# Varying a helical minibinder against human ceruloplasmin

The target was a plastocyanin-like domain of human ceruloplasmin, the copper-carrying enzyme of blood plasma. Every structure and binding effect described here is a prediction model's presumably reasonable guess, and none was measured.

Target sequence: GERTYYIAAVEVEWDYSPQREWEKELHHLQEQNVSNAFLDKGEFYIGSKYKKVVYRQYTDSTFRVPVERKAEEEHLGILGPQLHADVGDKVKIIFKNMATRPYSIHAHGVQTESSTVTPTLPGETLTYVWKIPERSGAGTEDSACIPWAYYSTVDQVKDLYSGLIGPLIVC

Starting binder sequence: MSQRARELLPALNMFKLLDDYYQRKYQFYKKAGNKEMAKTYKGHSEYVQKLIRALERNLKEEQ

The starting design was a 63-residue minibinder that laid two helices against the target. At the beginning of helix 1, binder Q3 and R4 met target R135, with which binder E7 formed a salt bridge. Further along, binder L8, P10, A11, M14 and F15 covered a patch around target H108, W148 and A149, and binder L18 and Y22 reached target I78. Helix 2 ran back alongside, placing binder H44 and Y47 by target H75, and binder L51, A54 and L55 around target P147.

Each mutant was built on the best design so far, called the current lead, and compared with it. Replacements always refer to the binder.

1. F28Q/Y47L changed both helices. F28 had no consistent partner, while Y47 lay against target H75, L76 and L79 and hydrogen-bonded to Q82. Predicted binding was reduced, and the starting design remained the lead. L47 still met target H75 and L76 but could not make the hydrogen bond, and Q28 only grazed target K24. Losing the tyrosine's reach may have mattered, although this mutant could not separate the two replacements.

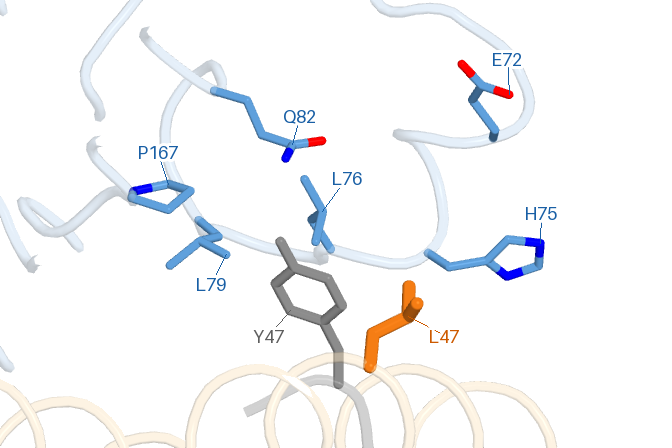
Y47L near target H75, L76, L79 and Q82, with the old side chain in gray, the new one in orange and target residues in blue. Only one of the repeated predictions is pictured each time, with dashes for its possible hydrogen bonds; a bond that most other predictions lack is treated as absent in the text.

2. M14A/Y22F/H44W altered three interface residues. M14 rested on target H108, A149, Y151 and Q156, while Y22 and H44 hydrogen-bonded to the target backbone at I78 and H75, respectively. The combination was predicted to be neutral and was not kept. The binder shifted, leaving A14 with only faint contact, F22 against target I78 and L79, and W44 against target W14 and G77. New aromatic packing may have offset the lost hydrogen bonds and methionine contacts.

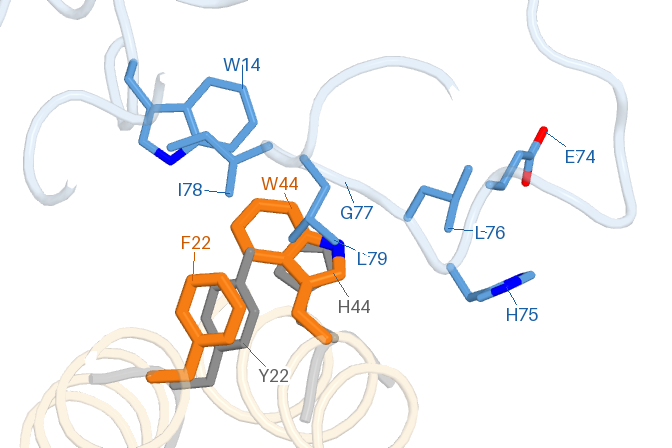
H44W and Y22F with target W14, H75, G77, I78 and L79.

3. E61N removed a negative charge near the end of helix 2, where the glutamate had brushed target G139 and S143. Predicted binding was unchanged, as was the lead. N61 settled against target E141, while binder R4 stopped packing against target R135. A small polar contact at the rim apparently offered little net benefit.

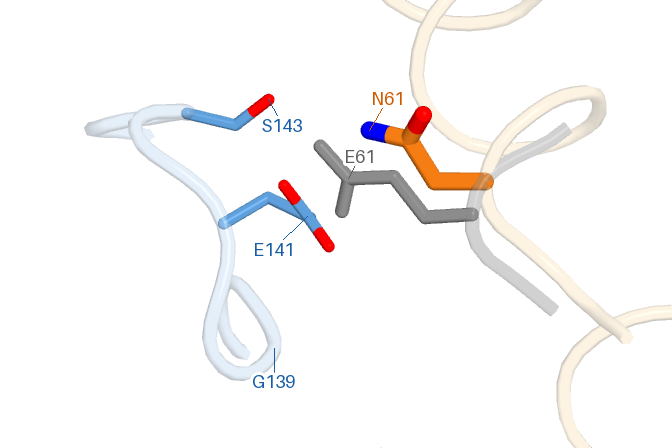
E61N beside target G139, E141 and S143.

4. A11W/Y47F/V48Y enlarged two side chains and removed a hydroxyl from another. A11 sat against target H108, Y47 bonded to target Q82, and V48 just reached target L79. The mutant was predicted to be severely damaging and was discarded. It could not be placed reliably on the target, so there were no new contacts to interpret. Crowding by tryptophan in an alanine's space is a plausible cause, but the other replacements could have contributed.

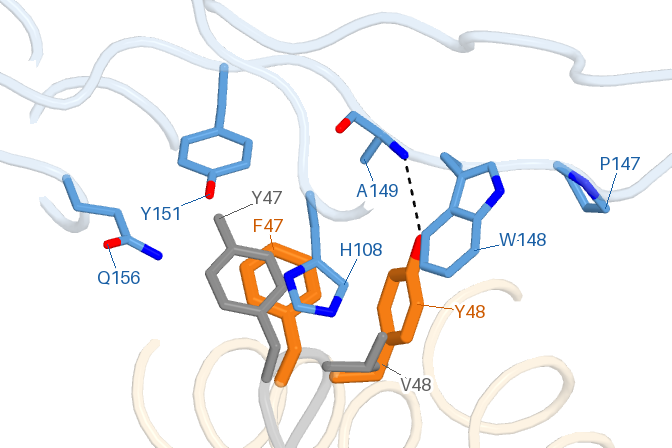
Y47F and V48Y, with the earlier binder superimposed on the mutant and target H108, P147, W148 and A149 drawn.

5. E7Y/N34W put aromatic rings in helix 1 and the connecting loop. E7 had paired with target R135 and leaned on W148, whereas N34 only skimmed target S17. This pair was predicted to be deleterious and was dropped. Y7 met target G109 and W148 without a salt bridge, and W34 lay against target Y16, S17, W22 and E25. The binder moved, separating its F15 from target P167 and its L18 from target I78 and L79. The new loop contacts probably could not repay the lost charge pair and central packing.

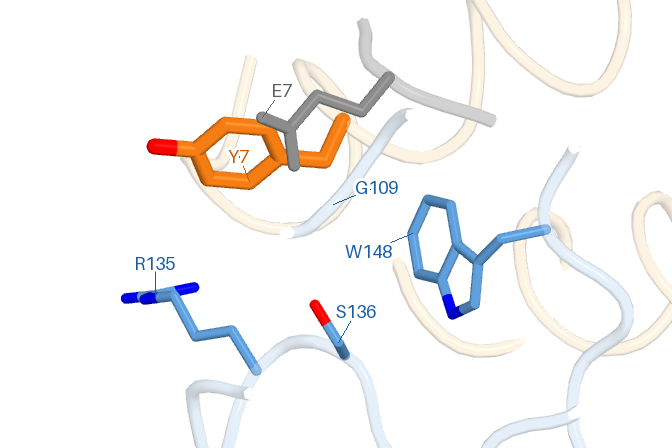
E7Y with target G109, R135 and W148.

6. A11S/L51F/E61K replaced the alanine against target H108, the leucine against target P147 and the glutamate near target S143. Predicted binding was improved, and this mutant became the current lead. S11 hydrogen-bonded to target H108 and the backbone of A149 while fitting against W148. F51 spread across target P147, P167 and I169, and K61 met target E141 and bonded to S143. Each made chemical sense: a small hydroxyl found polar partners, a ring covered more nonpolar surface, and a positive charge approached an acidic loop. Their individual shares were not isolated.

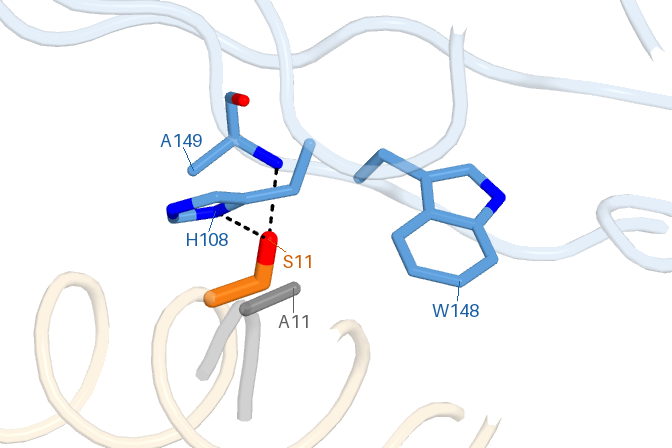
A11S with target H108, W148 and A149.

7. E7Q/N58W neutralized the partner of target R135 and enlarged the residue resting on target I146. Predicted binding was reduced, so neither replacement was carried forward. Q7 kept its contact with target W148 but lost the salt bridge. W58 covered target A138, A144 and I146 and bonded to the backbone of C145, and the binder shifted. As in mutant 5, the result suggested that the charge at position 7 mattered, though both mutants also introduced a tryptophan that could have displaced the binder.

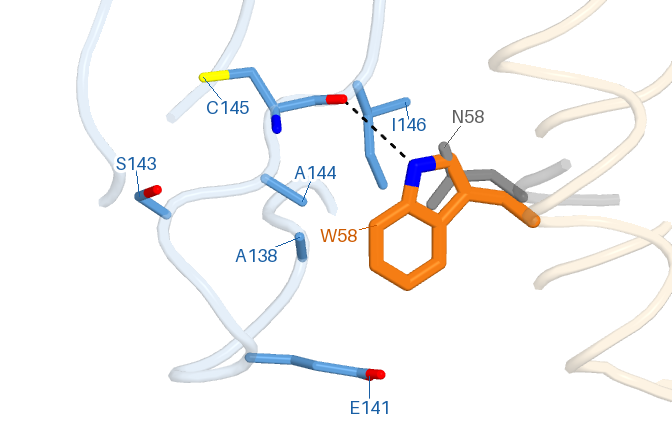
N58W among target A138, A144, C145 and I146.

8. P10M replaced a proline within helix 1 that touched target H108. It was predicted to be slightly beneficial and joined the lead. M10 touched the same histidine, while binder E7 and Y22 gained hydrogen bonds to the target backbone at G109 and I78, respectively. Proline lacks the amide hydrogen that a regular helix uses, so removing it may have helped the helix seat its other side chains.

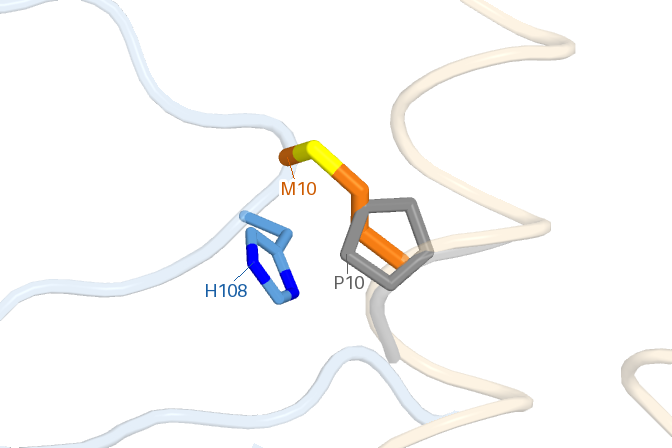
P10M next to target H108.

9. L8V/S11I/Y47N changed the leucine on target W148, the serine bonded to target H108 and A149, and the tyrosine spanning target L76, L79 and Q82. The set was predicted to be strongly deleterious, and the lead stood. No dependable bound arrangement emerged. Isoleucine cannot make serine's side-chain hydrogen bonds, and both it and valine branch close to the backbone, which helices tend to disfavor. Together with mutant 4, this suggested limited room at position 11, although both mutants also changed position 47.

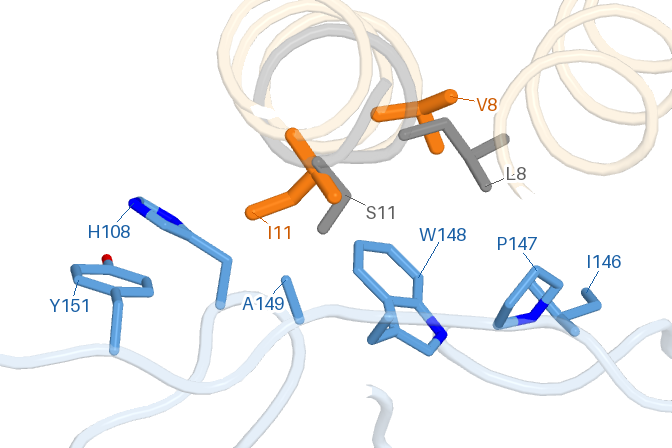
S11I and L8V with target H108, I146, W148 and A149.

10. L17I/A32N swapped the leucine against target L160 for its isomer and replaced an alanine that had no regular target contact. The pair was predicted to be tolerated but was not adopted. I17 touched target L160 and Y161, and N32 still lacked a partner. Similar chemistry at one site and distance from the target at the other probably left little to change.

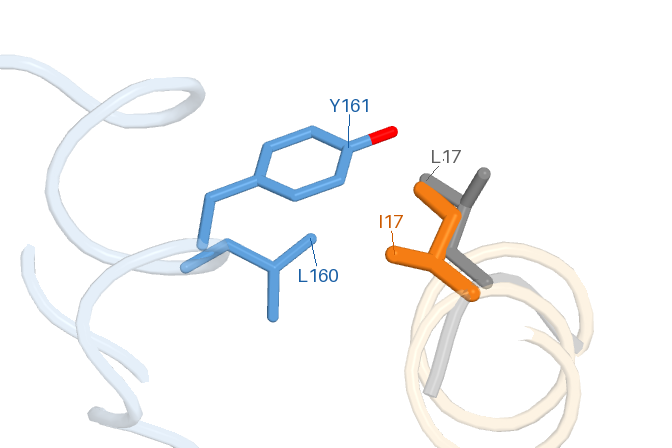
L17I beside target L160 and Y161.

11. Y47L came alone this time, replacing the tyrosine that lay on target L76 and L79 and bonded to Q82. Predicted binding was unchanged, and the lead kept Y47. L47 made only glancing contact with target L79 and Q82. Elsewhere, the salt bridge from binder E7 to target R135 disappeared, while binder M14 gained target L160 and binder Y21 bonded to target W14. Neither the tyrosine nor that bridge seemed indispensable here, perhaps because other contacts compensated. Mutant 1 may therefore have reflected F28Q or its different background.

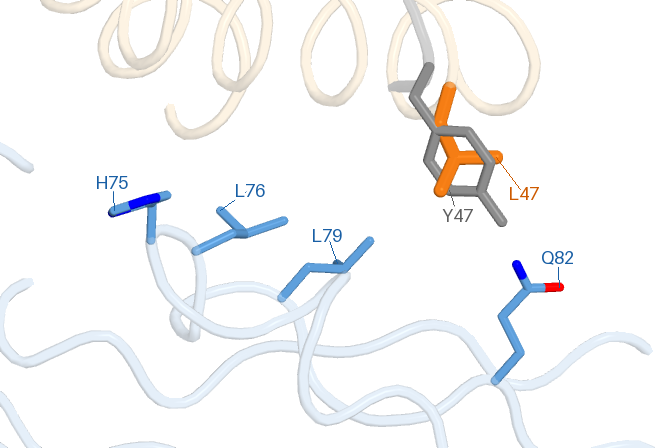
Y47L with target H75, L76, L79 and Q82.

12. L18V/A54S shortened a leucine that by now only grazed target L79 and I165, and added a hydroxyl to the alanine on target P147. The pair was predicted to be advantageous and became part of the current lead. Although smaller, V18 packed more fully against target L79 and I165, while S54 stayed on target P147. Binder M14 also reached target I165, and binder H44 gained a backbone hydrogen bond to target H75. Valine may have let the helices settle closer, but a contribution from serine could not be excluded.

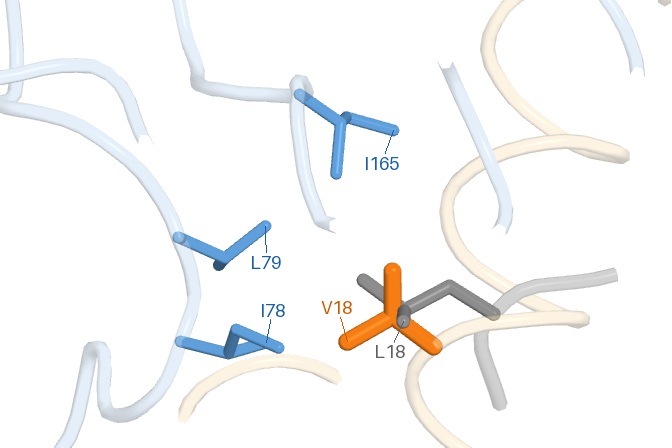
L18V near target I78, L79 and I165.

13. F28K/H44Y/Y47F replaced the phenylalanine now on target E21, the histidine hydrogen-bonded to target H75, and the tyrosine bonded to target Q82. The result was predicted to be neutral, leaving the lead in place. Y44 lay against target Y16, H75 and G77, F47 retained target H75 and L76, and K28 brushed target L26. The hydrogen bonds from positions 44 and 47 were gone, suggesting that ring packing could serve about as well there.

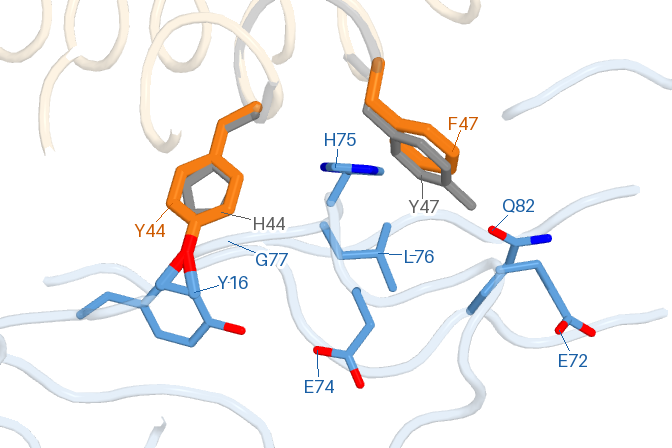
H44Y and Y47F with target Y16, H75, L76, G77 and Q82.

14. M37K/Y41R put positive charges early in helix 2, where neither old residue held a lasting target contact in the current lead. The pair was predicted to be damaging and was set aside. K37 and R41 only skirted the target stretch from Y16 to Q19. Farther away, binder E7, S11 and F15 lost packing against target H108, A149 and L79, respectively. The local contacts did not explain the result, which may have come from an indirect change in seating.

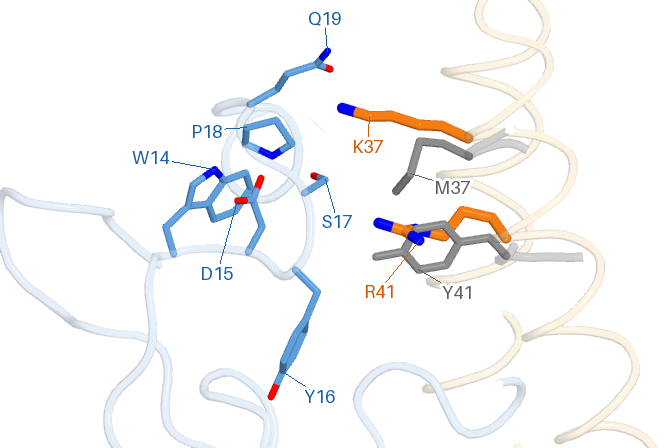
M37K and Y41R by target Y16, S17, P18 and Q19.

15. L17I/Y21F/S54D changed the leucine on target Y161, a tyrosine without a consistent partner, and the serine on target P147. Predicted binding was essentially unchanged, and the mutant was not retained. I17 met target L160 and Y161, F21 reached target I46 and I78, and D54 remained on target P147. Binder K25 gained a salt bridge to target E31 as binder K61 lost its bridge to target D142, so gains and losses may have cancelled.

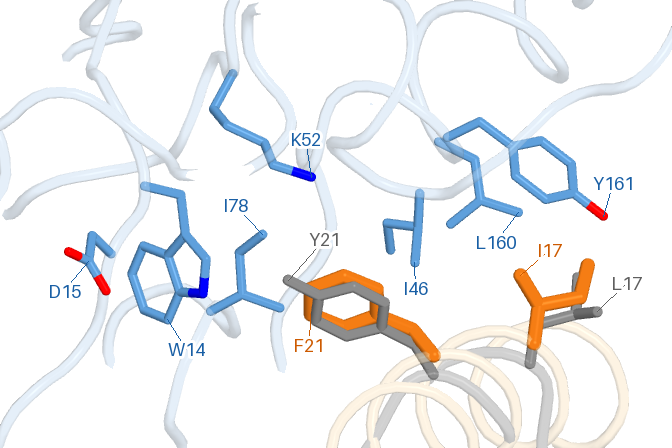
Y21F and L17I with target I46, I78, L160 and Y161.

16. Y41F removed the hydroxyl from a tyrosine that had bonded to target W14 in the starting design but had no stable partner in the current lead. It was predicted to be neutral and was not kept. F41 likewise made no lasting contact, so the hydroxyl was probably contributing little by this stage.

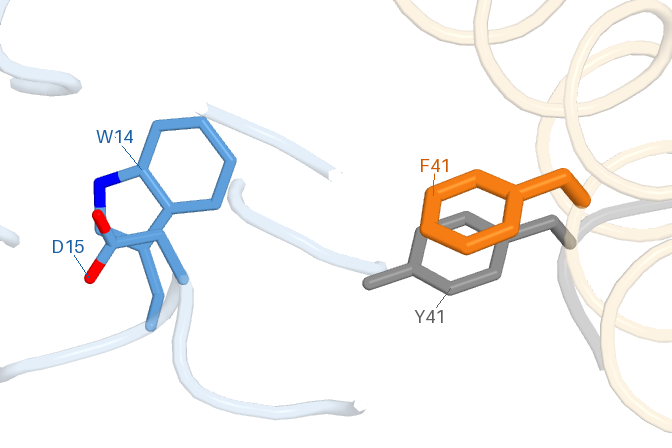
Y41F near target W14 and D15.

The best design overall was mutant 12, which carried P10M/A11S/L18V/L51F/A54S/E61K relative to the start. Its predicted binding was greatly improved over the starting design, and its interface was modelled with confidence.

Final binder sequence: MSQRARELLMSLNMFKLVDDYYQRKYQFYKKAGNKEMAKTYKGHSEYVQKFIRSLERNLKKEQ

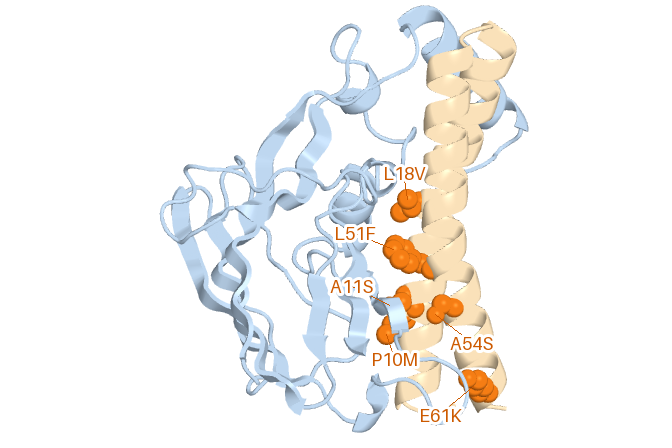
The final complex, with the target in pale blue, the binder in pale orange and the side chains that differ from the start as orange spheres.

The predictions favored a binder anchored by helix 1 on target H108, W148 and A149. That meant a small hydrogen-bonding serine at binder position 11, surrounded by nonpolar side chains at 8, 10, 14 and 15, with methionine slightly preferred to proline at 10. Glutamate at binder position 7 complemented target R135, and a compact valine at binder position 18 fitted target L79 and I165.

On helix 2, the favored design had an aromatic ring at position 51 over target P147, P167 and I169, a small residue at binder position 54, and lysine at binder position 61 paired with target D142. Several of these preferences emerged only in combination. Binder positions 44 and 47 accepted other rings, and 47 also accepted leucine in a later lead.

The predictions disfavored combinations that put bulk at binder position 11, removed the charge at 7 while adding tryptophan at the rim, or placed positive charges at both 37 and 41. Extra contacts around the edge often brought no predicted gain, and a close fit over the central patch appeared to matter more.